The target is the tellurite resistance protein TerB from Ekhidna, in a sequence that may be a single domain of it. The binder is an antibody Fv made of a heavy and a light variable domain. All structures here, and all effects on binding, are computed by a structure prediction model and not measured, so whether any design really binds is unknown.

Target sequence: MKDVVKFRALIGIAQADGDFDSAEKEFIRNLAELEGLSMKELKELLQTADKTGNLVKDLDFDDKIDILTYMVKLMKIDGKVLISEIKFCEKVARGLGFEEKSIGFLSGIIEGNPTDTPNFGSIKHRMRKYIIE

Starting binder, heavy then light chain: VH: DVQLQESGPSLVKPSQTLSLTCSVTGDSITSSEWSWIRKFPGNRLEYMGYVSSSGRTDYNPSLKSRISITRDTSKNQYYLDLNSVTTEDTATYYCANSSDDYWGQGTLVTVSA VL: DIVLTQSPATLSVTPGNSVSLSCRASQSLSFVLHWYQQKSHESPRLLIKYIQSKLSGIPSRFSGSGSGTDFTLSINSVETEDFGMYFCQQDLGPHYTFGGGTKLEIK

Structure prediction before any mutation:
């Protein structure tokens, strides 16, 4: 559920190009709320991410799929998808080592209902074709 | 500025292989997804297939047994090979990164005995 | 395969009037539905990406809408430069497809 390593990696990707804008910050805040991370915990992560850097190398494949799956779920949660949300999800996919088109694929199989649990087994299997390398 | 330019024959005989080259300038072909799209005489568009940034290909099922899309990253070029053509393959062929709105000018290929 | 059905096949309009072009998908799409314009003797041009997001330089008279299986391209107050072919396209997969197109012509 609330996995500090995943959020630190996500924040690191958001900051990597020097363009961590207010829309990306708002998205991360909303994702933290969806995942049950407190505002105190999020504030600490944002402060320490500036000091500790990017932890993407500490993520395994399951962690990366988990991050992308819940980002896409959040993007779809109110039935209205903003271009800024799509672009941020694509940026994170690339930072995690996936082709940006994987976001469109995930969006077709993930529902935005906050109570639904994604089928991670199927998602993990199919996402392997989007690995950059 | 990204620019794409098709090159290849304008006339191909039935049963032969249609081979086209797309030359890309202004961007690396490994940074994006690159497609072949054709327009038939009736103004219908067909998405033929693409090569992804990672080198993975995906083809229109109606063409899957006949089509090959490849790339040469050192030349910044990608290619279309369409085997066993018939007169129904007569079309204007475009190389494209359609998602970012980059298109070649198109090349008409006529398949005729 | 995801089939995109565009209607009408031909749409005749007097400049200044508004039109709506329909694209219907054979299965529910997410946001991965795009609109292209192709004028005579030109390459296709991307107008709208992700249902409703206009590319830079696209006139404000163009707009996109829809969800699920039903999508619409609207042109408010058609201008003479707008005549030509319009295509919807999906890249949800497994492979990408175009609709059959709508020809917009002067009435």
């Amino acid at each position: 559920m609330k996995d500090v390593v995943k959020f630190r990696a996500l924040i690191g990707i958001a900051q990597a190009d020097g363009d961590f804008d207010s829309a990306e910050k708002e998205f991360i805040r909303n994702l933290a709320e969806l995942e049950g991370l407190s505002m105190k915990e999020l504030k600490e992560l944002l402060q320490t991410a500036d000091k500790t850097g990017n932890l993407v190398k500490d993520l395994d494949f399951d962690d990366k799929i988990d991050i992308l799956t819940y980002m896409v779920k959040l993007m779809k949660i109110d039935g209205k998808v903003l271009i800024s949300e799509i672009k941020f999800c694509e940026k994170v996919a690339r930072g995690l080592g996936f082709e940006e088109k994987s976001i469109g694929f995930l969006s077709g199989i993930i529902e935005g209902n906050p109570t639904d649990t994604p089928n991670f087994g199927s998602i993990k299997h199919r996402m392997r074709k989007y690995i950059i390398e | 500025d990204v620019q794409l330019q098709e090159s290849g024959p304008s006339l191909v005989k039935p049963s032969q292989t249609l081979s086209l080259t797309c030359s890309v300038t202004g961007d690396s072909i490994t940074s994006s997804e690159w497609s072949w799209i054709r327009k038939f005489p009736g103004n219908r568009l067909e998405y033929m297939g693409y090569v992804s940034s990672s080198g993975r290909t995906d083809y229109n099922p109606s063409l899957k047994s006949r089509i090959s899309i490849t790339r040469d990253t050192s030349k910044n070029q990608y290619y279309l090979d369409l085997n066993s053509v018939t007169t129904e393959d007569t079309a204007t062929y475009y190389c494209a990164n359609s998602s970012d709105d980059y298109w070649g000018q198109g090349t008409l290929v006529t398949v005729s005995a | 395969d995801i089939v995109l059905t565009q209607s009408p096949a031909t749409l005749s309009v007097t400049p200044g009037n508004s039109v709506s072009l329909s694209c219907r998908a054979s299965q529910s799409l997410s946001f991965v539905l795009h609109w292209y314009q192709q004028k005579s003797h030109e390459s296709p041009r991307l107008l709208i990406k992700y249902i409703q997001s206009k590319l830079s330089g696209i006139p404000s008279r163009f707009s996109g809408s829809g969800s699920g299986t039903d999508f619409t391209l609207s042109i408010n107050s058609v201008e003479t430069e707008d005549f030509g072919m319009y295509f919807c396209q999906q890249d949800l997969g497994p492979h990408y497809t175009f609709g059959g197109g709508t020809k917009l012509e002067i009435k």

Residues are numbered sequentially along each chain. The site lies mostly on target helices, with loop residues Val81, Glu99, Ile131 and Ile132 at its edges. One part is greasy, built from Met75, Val81, Ile83, Ile86, Ile103 and Gly104. The other is charged, with Glu90, Glu99, Lys101 and Lys129.

In the starting model, the light chain covers the greasy part. Its Phe31 packs across Met75, Val81, Ile86, Gly104 and Ser107, and its Tyr50 rests on Ile83 and Ile86 while hydrogen-bonding to Glu90. Heavy Glu33 and light Asp91 both form salt bridges with target Lys101. Heavy Arg56 pairs with Glu99 and also reaches Lys129.

## Design 1: light Ser53 to Asn

The light Ser53 to Asn variant is predicted to bind the target about as well as the best design so far, here the starting one, which stands. Ser53, in CDR-L2, packs on target Ile83, and Asn53 does the same. One small polar side chain probably substitutes for another without disturbing the contact.

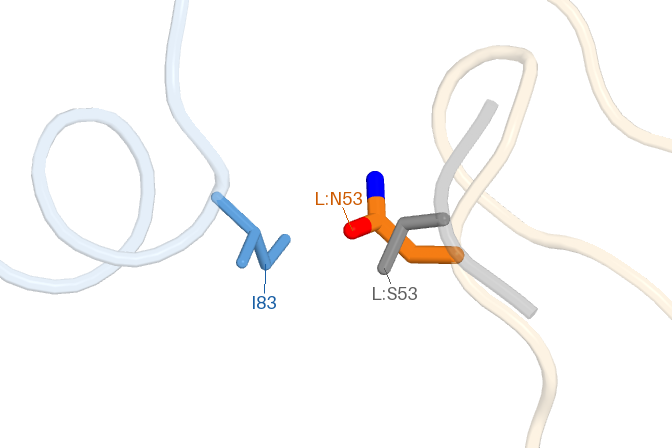
Light Ser53 to Asn beside target Ile83, with the old side chain in gray, the new one in orange and the target in blue. Only one of the repeated predictions is pictured each time, with dashes for its possible hydrogen bonds; the text goes by what most predictions agree on, which may be fewer bonds.

## Design 2: heavy Ser99 to Leu, light Tyr50 to His, light Asp91 to Gln

With these three replacements together, the predicted hold of the binder on the target loosens greatly, and none is kept. Heavy Ser99, in CDR-H3, makes only slight contact with Lys101, whereas light Tyr50 and Asp91 supply packing, a hydrogen bond and a salt bridge. The model finds no bound arrangement it trusts, so the new contacts cannot be read. Losing the negative charge opposite Lys101 may contribute, but the three effects cannot be separated.

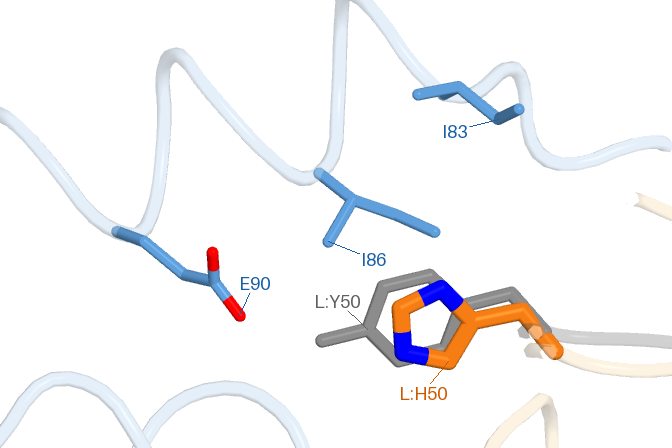
Light Tyr50 to His near target Ile83, Ile86 and Glu90.

## Design 3: heavy Ser53 to Leu, light Phe31 to Ile, light Gln52 to Tyr

The modelled grip of this triple variant on the target is far looser than before, and the starting design remains the reference. Heavy Ser53 only grazes Glu99, and light Gln52 only grazes Val81. Light Phe31 is the substantial contact, lying over the greasy surface. Ile is also greasy but smaller and not aromatic, which may cost coverage. With no reliable pose for the variant, the blame cannot be assigned.

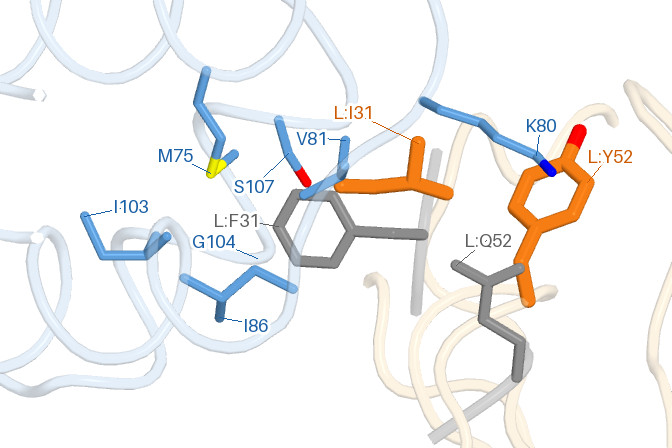
Light Phe31 to Ile and light Gln52 to Tyr, with target Met75, Val81, Ile86, Gly104 and Ser107 among the residues drawn.

## Design 4: heavy Ser52 to Lys, heavy Ser99 to Trp, light Tyr50 to Met

The predicted consequence of this trio is severely weakened binding, and it is set aside. Heavy Ser52, in CDR-H2, hydrogen-bonds to Glu99, heavy Ser99 lies lightly against Lys101, and light Tyr50 combines packing with its bond to Glu90. Met could keep the greasy character at light position 50 but has no hydroxyl, a plausible part of the loss. Again the model settles on no dependable pose, and no single replacement can be held responsible.

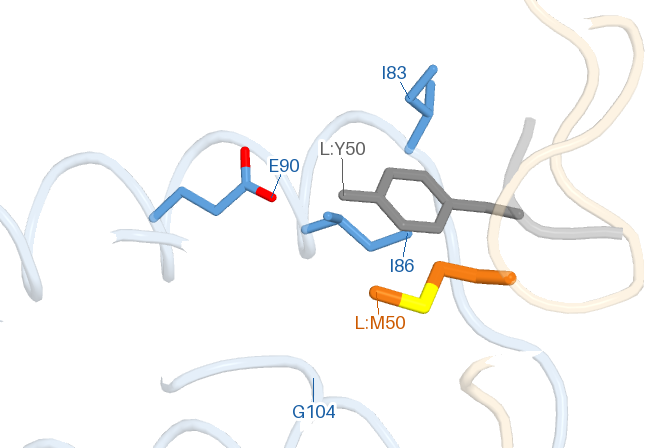
Light Tyr50 to Met near target Ile83, Ile86, Glu90 and Gly104.

## Design 5: light Tyr96 to Lys

Light Tyr96 to Lys is, by prediction, detrimental to binding the target relative to the best design so far, and is not adopted. Tyr96, in CDR-L3, hydrogen-bonds to target Lys101. Lys96 instead brings a second positive charge close to it, and the neighboring salt bridge from light Asp91 disappears. Heavy Tyr50 gains a hydrogen bond to Lys101, evidently without making up the difference. Repulsion between like charges is the likely reason.

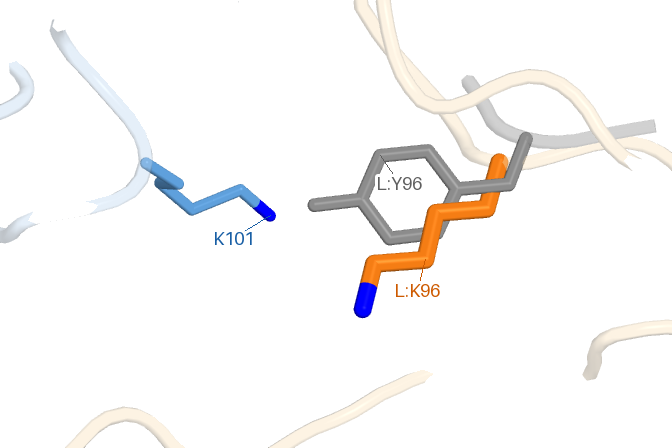
Light Tyr96 to Lys facing target Lys101.

## Design 6: heavy Ser98 to Asp

Heavy Ser98 to Asp probably leaves the binder holding the target less tightly, so Ser98 stays. Ser98, in CDR-H3, has no lasting contact with the target, while Asp98 forms a salt bridge with Lys101. Light Phe31 also gains packing on Ile103, but heavy Ser54 loses its hydrogen bond to Glu99. That loss may matter, though the contacts do not fully explain why an added salt bridge comes with weaker predicted binding.

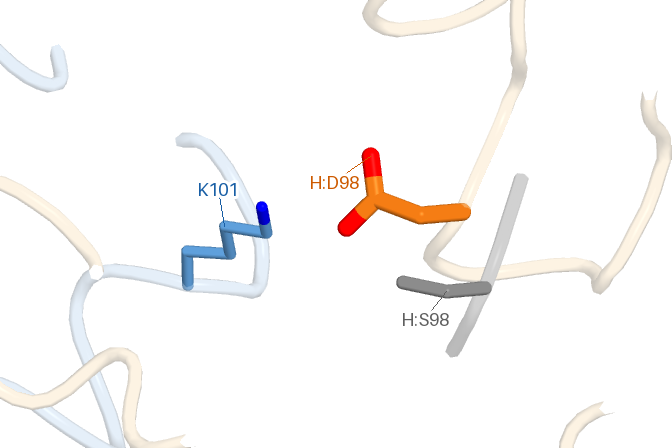
Heavy Ser98 to Asp beside target Lys101.

## Design 7: heavy Ser99 to Tyr

The heavy Ser99 to Tyr variant is predicted to bind the target less avidly than the best design so far, which is still the starting one. Ser99 hardly meets Lys101. Tyr99 packs on that lysine and hydrogen-bonds to Glu90, and light Tyr96 now packs on Lys101 too. Against these gains, heavy Ser54 gives up its hydrogen bond to Glu99. The larger side chain may disturb its surroundings, but the contacts alone do not settle the matter.

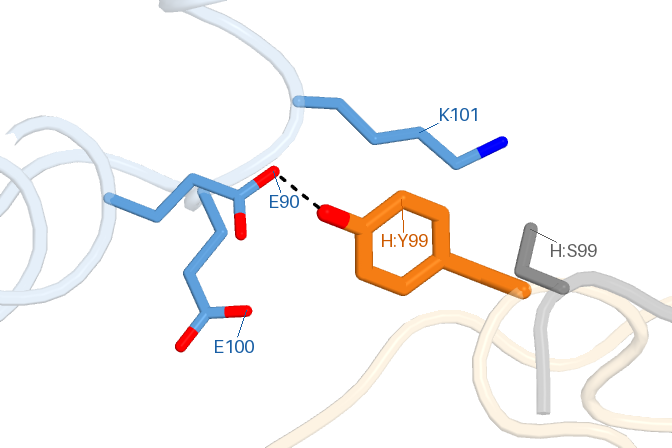
Heavy Ser99 to Tyr near target Glu90, Glu100 and Lys101.

## Design 8: light Pro94 to Gln

With light Pro94 to Gln, the predicted hold of the binder on the target is essentially unchanged, and Pro94 is retained. Pro94, in CDR-L3, has no steady partner on the target, and Gln94 manages only a glancing contact with Lys129. A position that contributes so little probably has little to lose.

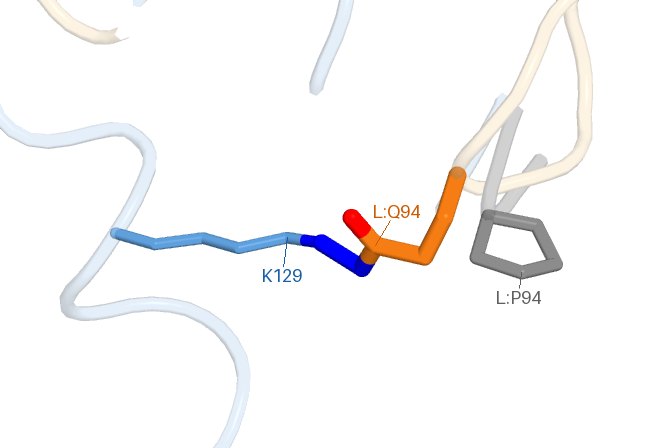
Light Pro94 to Gln near target Lys129.

## Design 9: heavy Ser53 to Ile

The modelled grip of the heavy Ser53 to Ile variant on the target is tighter than before. It becomes the best design so far, and Ile53 is carried forward. Ser53, in CDR-H2, only brushes Glu99, whereas Ile53 packs on target Ile132. Greasy against greasy is the likely source of the gain, at a spot where the small polar serine has little to offer.

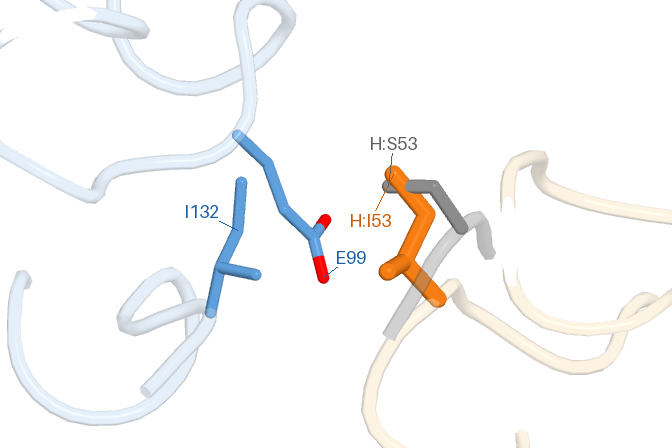
Heavy Ser53 to Ile near target Glu99 and Ile132.

## Design 10: heavy Ser52 to Ala, heavy Ser99 to Tyr, light Val32 to Thr

The predicted consequence of these three replacements, made on top of Ile53, is strengthened binding. All three are carried forward. Ala52 touches Glu99 as lightly as Ser52 does in the Ile53 design, and Thr32 keeps the packing of Val32 on Gly104. Tyr99 packs on Lys101, the backbone of heavy Ser98 hydrogen-bonds to the same lysine, and light Phe31 adds Ile103. Light Tyr96 loses its bond to Lys101. The broader contact around Lys101 may help, but Tyr99 does worse alone in the starting design, so the credit belongs to the set.

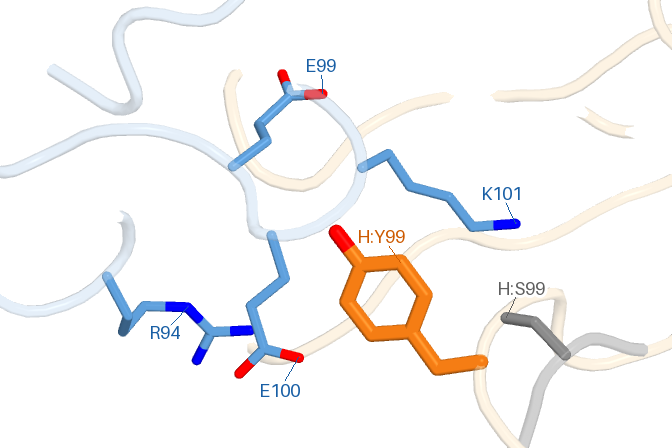
Heavy Ser99 to Tyr near target Arg94, Glu99, Glu100 and Lys101.

## Design 11: heavy Glu33 to Ser, heavy Ser54 to Gly, light Asp91 to Ser

This trio is, by prediction, strongly detrimental to binding the target relative to the best design so far, and is rejected. Heavy Glu33 and light Asp91 each hold Lys101 by a salt bridge, and both bridges vanish. Gly54 loses the hydrogen bond of Ser54 to Glu99 and most of its packing on Ile132. A new salt bridge from heavy Asp58 to Lys129 does not compensate. Leaving Lys101 without its acidic partners is the likeliest cause, though the shares cannot be divided.

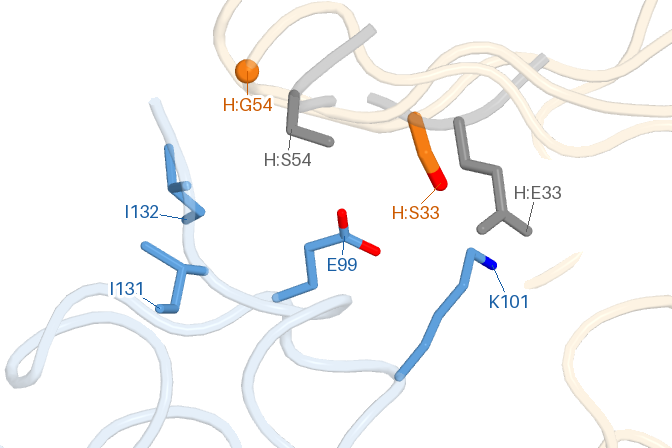
Heavy Ser54 to Gly and heavy Glu33 to Ser near target Glu99, Lys101, Ile131 and Ile132.

## Design 12: heavy Ser98 to Asp, light Ser53 to Asn, light Asp91 to Ser

Probably, this combination leaves the binder holding the target much less tightly, and nothing from it is kept. Asn53 still packs on Ile83, as in its solo test. Asp98 finds no steady partner, and the backbone hydrogen bond from Ser98 to Lys101 is gone. So is the light Asp91 salt bridge, as Ser91 does not reach the target. Heavy Tyr99 trades its packing on Lys101 for a hydrogen bond to Glu90. Weaker charge pairing at Lys101 may underlie the drop, but the replacements act together.

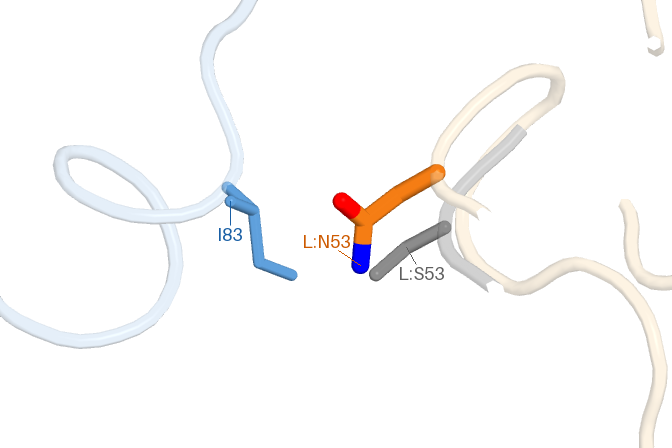
Light Ser53 to Asn beside target Ile83.

## Design 13: light Phe31 to Gly

The light Phe31 to Gly variant is predicted to bind the target far less avidly than the best design so far, which keeps its Phe31. That ring, in CDR-L1, packs on Met75, Val81, Ile86, Ile103, Gly104 and Ser107. Glycine has no side chain to cover this surface, and the model offers no trustworthy pose for it. This replacement stands alone, so the predicted loss belongs to it.

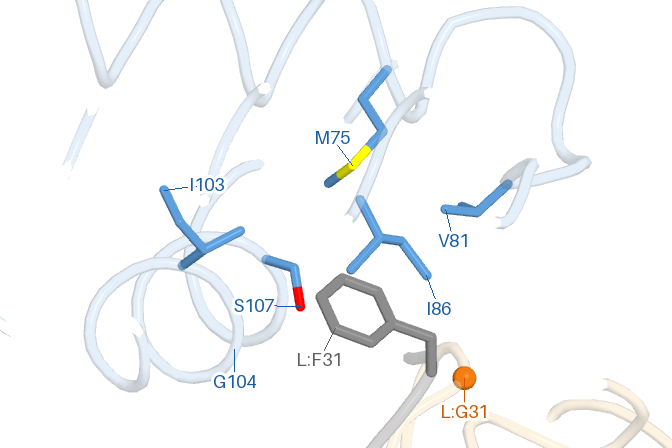
Light Phe31 to Gly, laid onto the earlier design's pose, near target Met75, Val81, Ile86, Ile103, Gly104 and Ser107.

## Design 14: heavy Ala52 to Arg, light Ser30 to Lys, light Ser53 to Asp

With these three replacements, the predicted hold of the binder on the target loosens greatly, and the earlier residues stay. Heavy Ala52 lies lightly by Glu99, light Ser30 hydrogen-bonds to and packs on Ser107, and light Ser53 packs on Ile83. The variant has no pose firm enough to read. Putting charge on small, snug positions may be costly, but this test does not show which one matters.

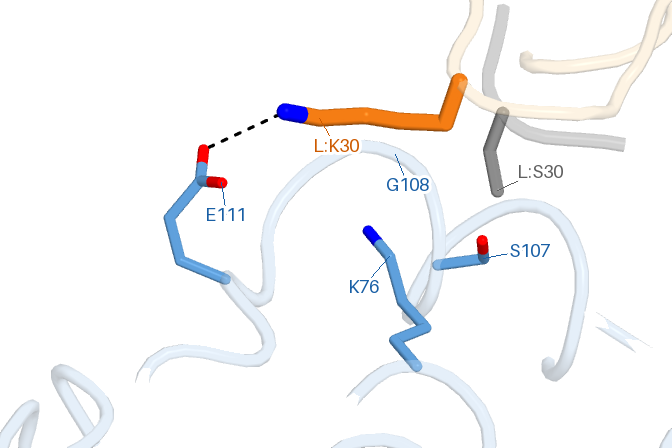
Light Ser30 to Lys near target Lys76, Ser107, Gly108 and Glu111.

## Design 15: heavy Ser31 to Glu, heavy Ile53 to Gly, heavy Arg56 to Leu

The modelled grip of this variant on the target is far looser than before, and none of the three is adopted. Glu31 moves from a slight touch on Arg94 to packing on Ile132, while Gly53 gives up the Ile53 contact there. Leu56 still packs on Lys129 but loses the salt bridge of Arg56 with Glu99 and its hydrogen bond to the Lys129 backbone. Loss of that positive charge is a likely contributor, within a joint effect.

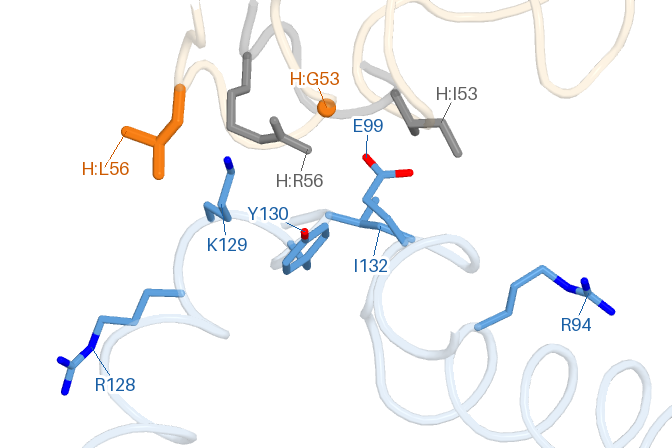
Heavy Arg56 to Leu and heavy Ile53 to Gly near target Glu99, Lys129 and Ile132.

## Design 16: light Ser30 to Lys

The predicted consequence of light Ser30 to Lys is severely weakened binding, and Ser30 is retained. Ser30, in CDR-L1, hydrogen-bonds to Ser107 and packs on it. The model gives no reliable pose for Lys30, so its contacts remain unknown. A long, charged side chain probably suits this close contact poorly, with target Lys76 also in the vicinity.

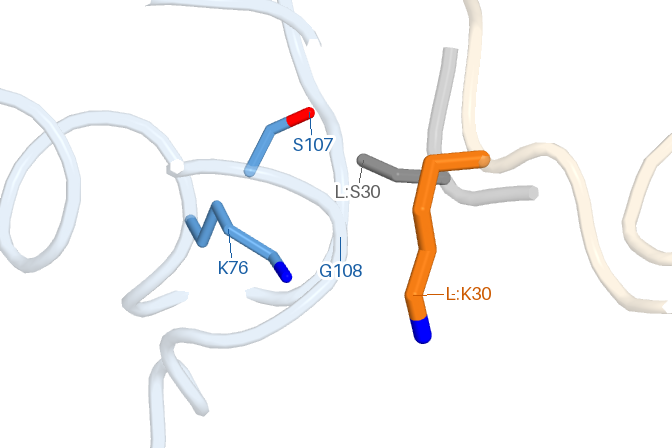
Light Ser30 to Lys near target Lys76, Ser107 and Gly108.

## The best design and what the target wants

The best design overall is the one from Design 10, with heavy Ile53, Ala52 and Tyr99 and light Thr32. It is predicted to bind far better than the start.

Final binder, heavy then light chain: VH: DVQLQESGPSLVKPSQTLSLTCSVTGDSITSSEWSWIRKFPGNRLEYMGYVAISGRTDYNPSLKSRISITRDTSKNQYYLDLNSVTTEDTATYYCANSYDDYWGQGTLVTVSA VL: DIVLTQSPATLSVTPGNSVSLSCRASQSLSFTLHWYQQKSHESPRLLIKYIQSKLSGIPSRFSGSGSGTDFTLSINSVETEDFGMYFCQQDLGPHYTFGGGTKLEIK

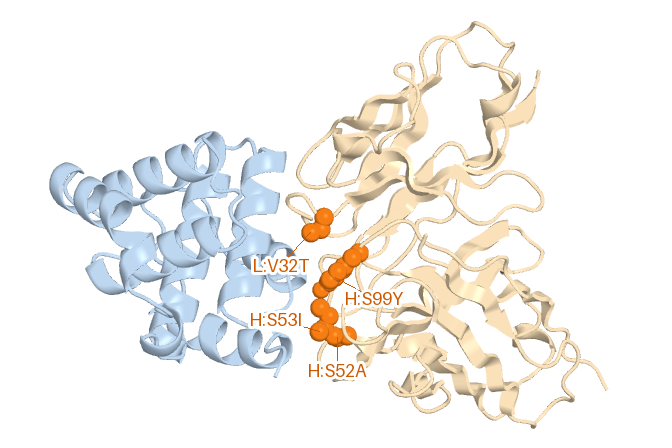
The whole final complex, with the target pale blue, the binder pale orange and the side chains that differ from the start shown as orange spheres.

The predictions favor a large aromatic side chain at light position 31, over the target's greasy surface. Gly there fails alone, and Ile fails in company. Light Tyr50 looks worth keeping for its packing and its bond to Glu90, although His and Met were tried only within combinations. Light position 30 favors a small polar residue, and lysine is to be avoided.

Target Lys101 appears to want acidic partners, supplied by heavy Glu33 and light Asp91. Their removal was tested only alongside other changes. Acid is not welcome everywhere, however, since Asp at heavy position 98 is predicted to weaken binding despite its salt bridge. A lysine at light position 96 is also disfavored.

Heavy position 53 favors greasy Ile against Ile132, while Leu and Gly appear only in failing combinations. Heavy Arg56 probably earns its place through Glu99 and Lys129. Heavy Tyr99 is favored only in its later setting, together with Ala52 and Thr32. Light positions 53 and 94 tolerate the polar replacements tried alone, so they promise little gain.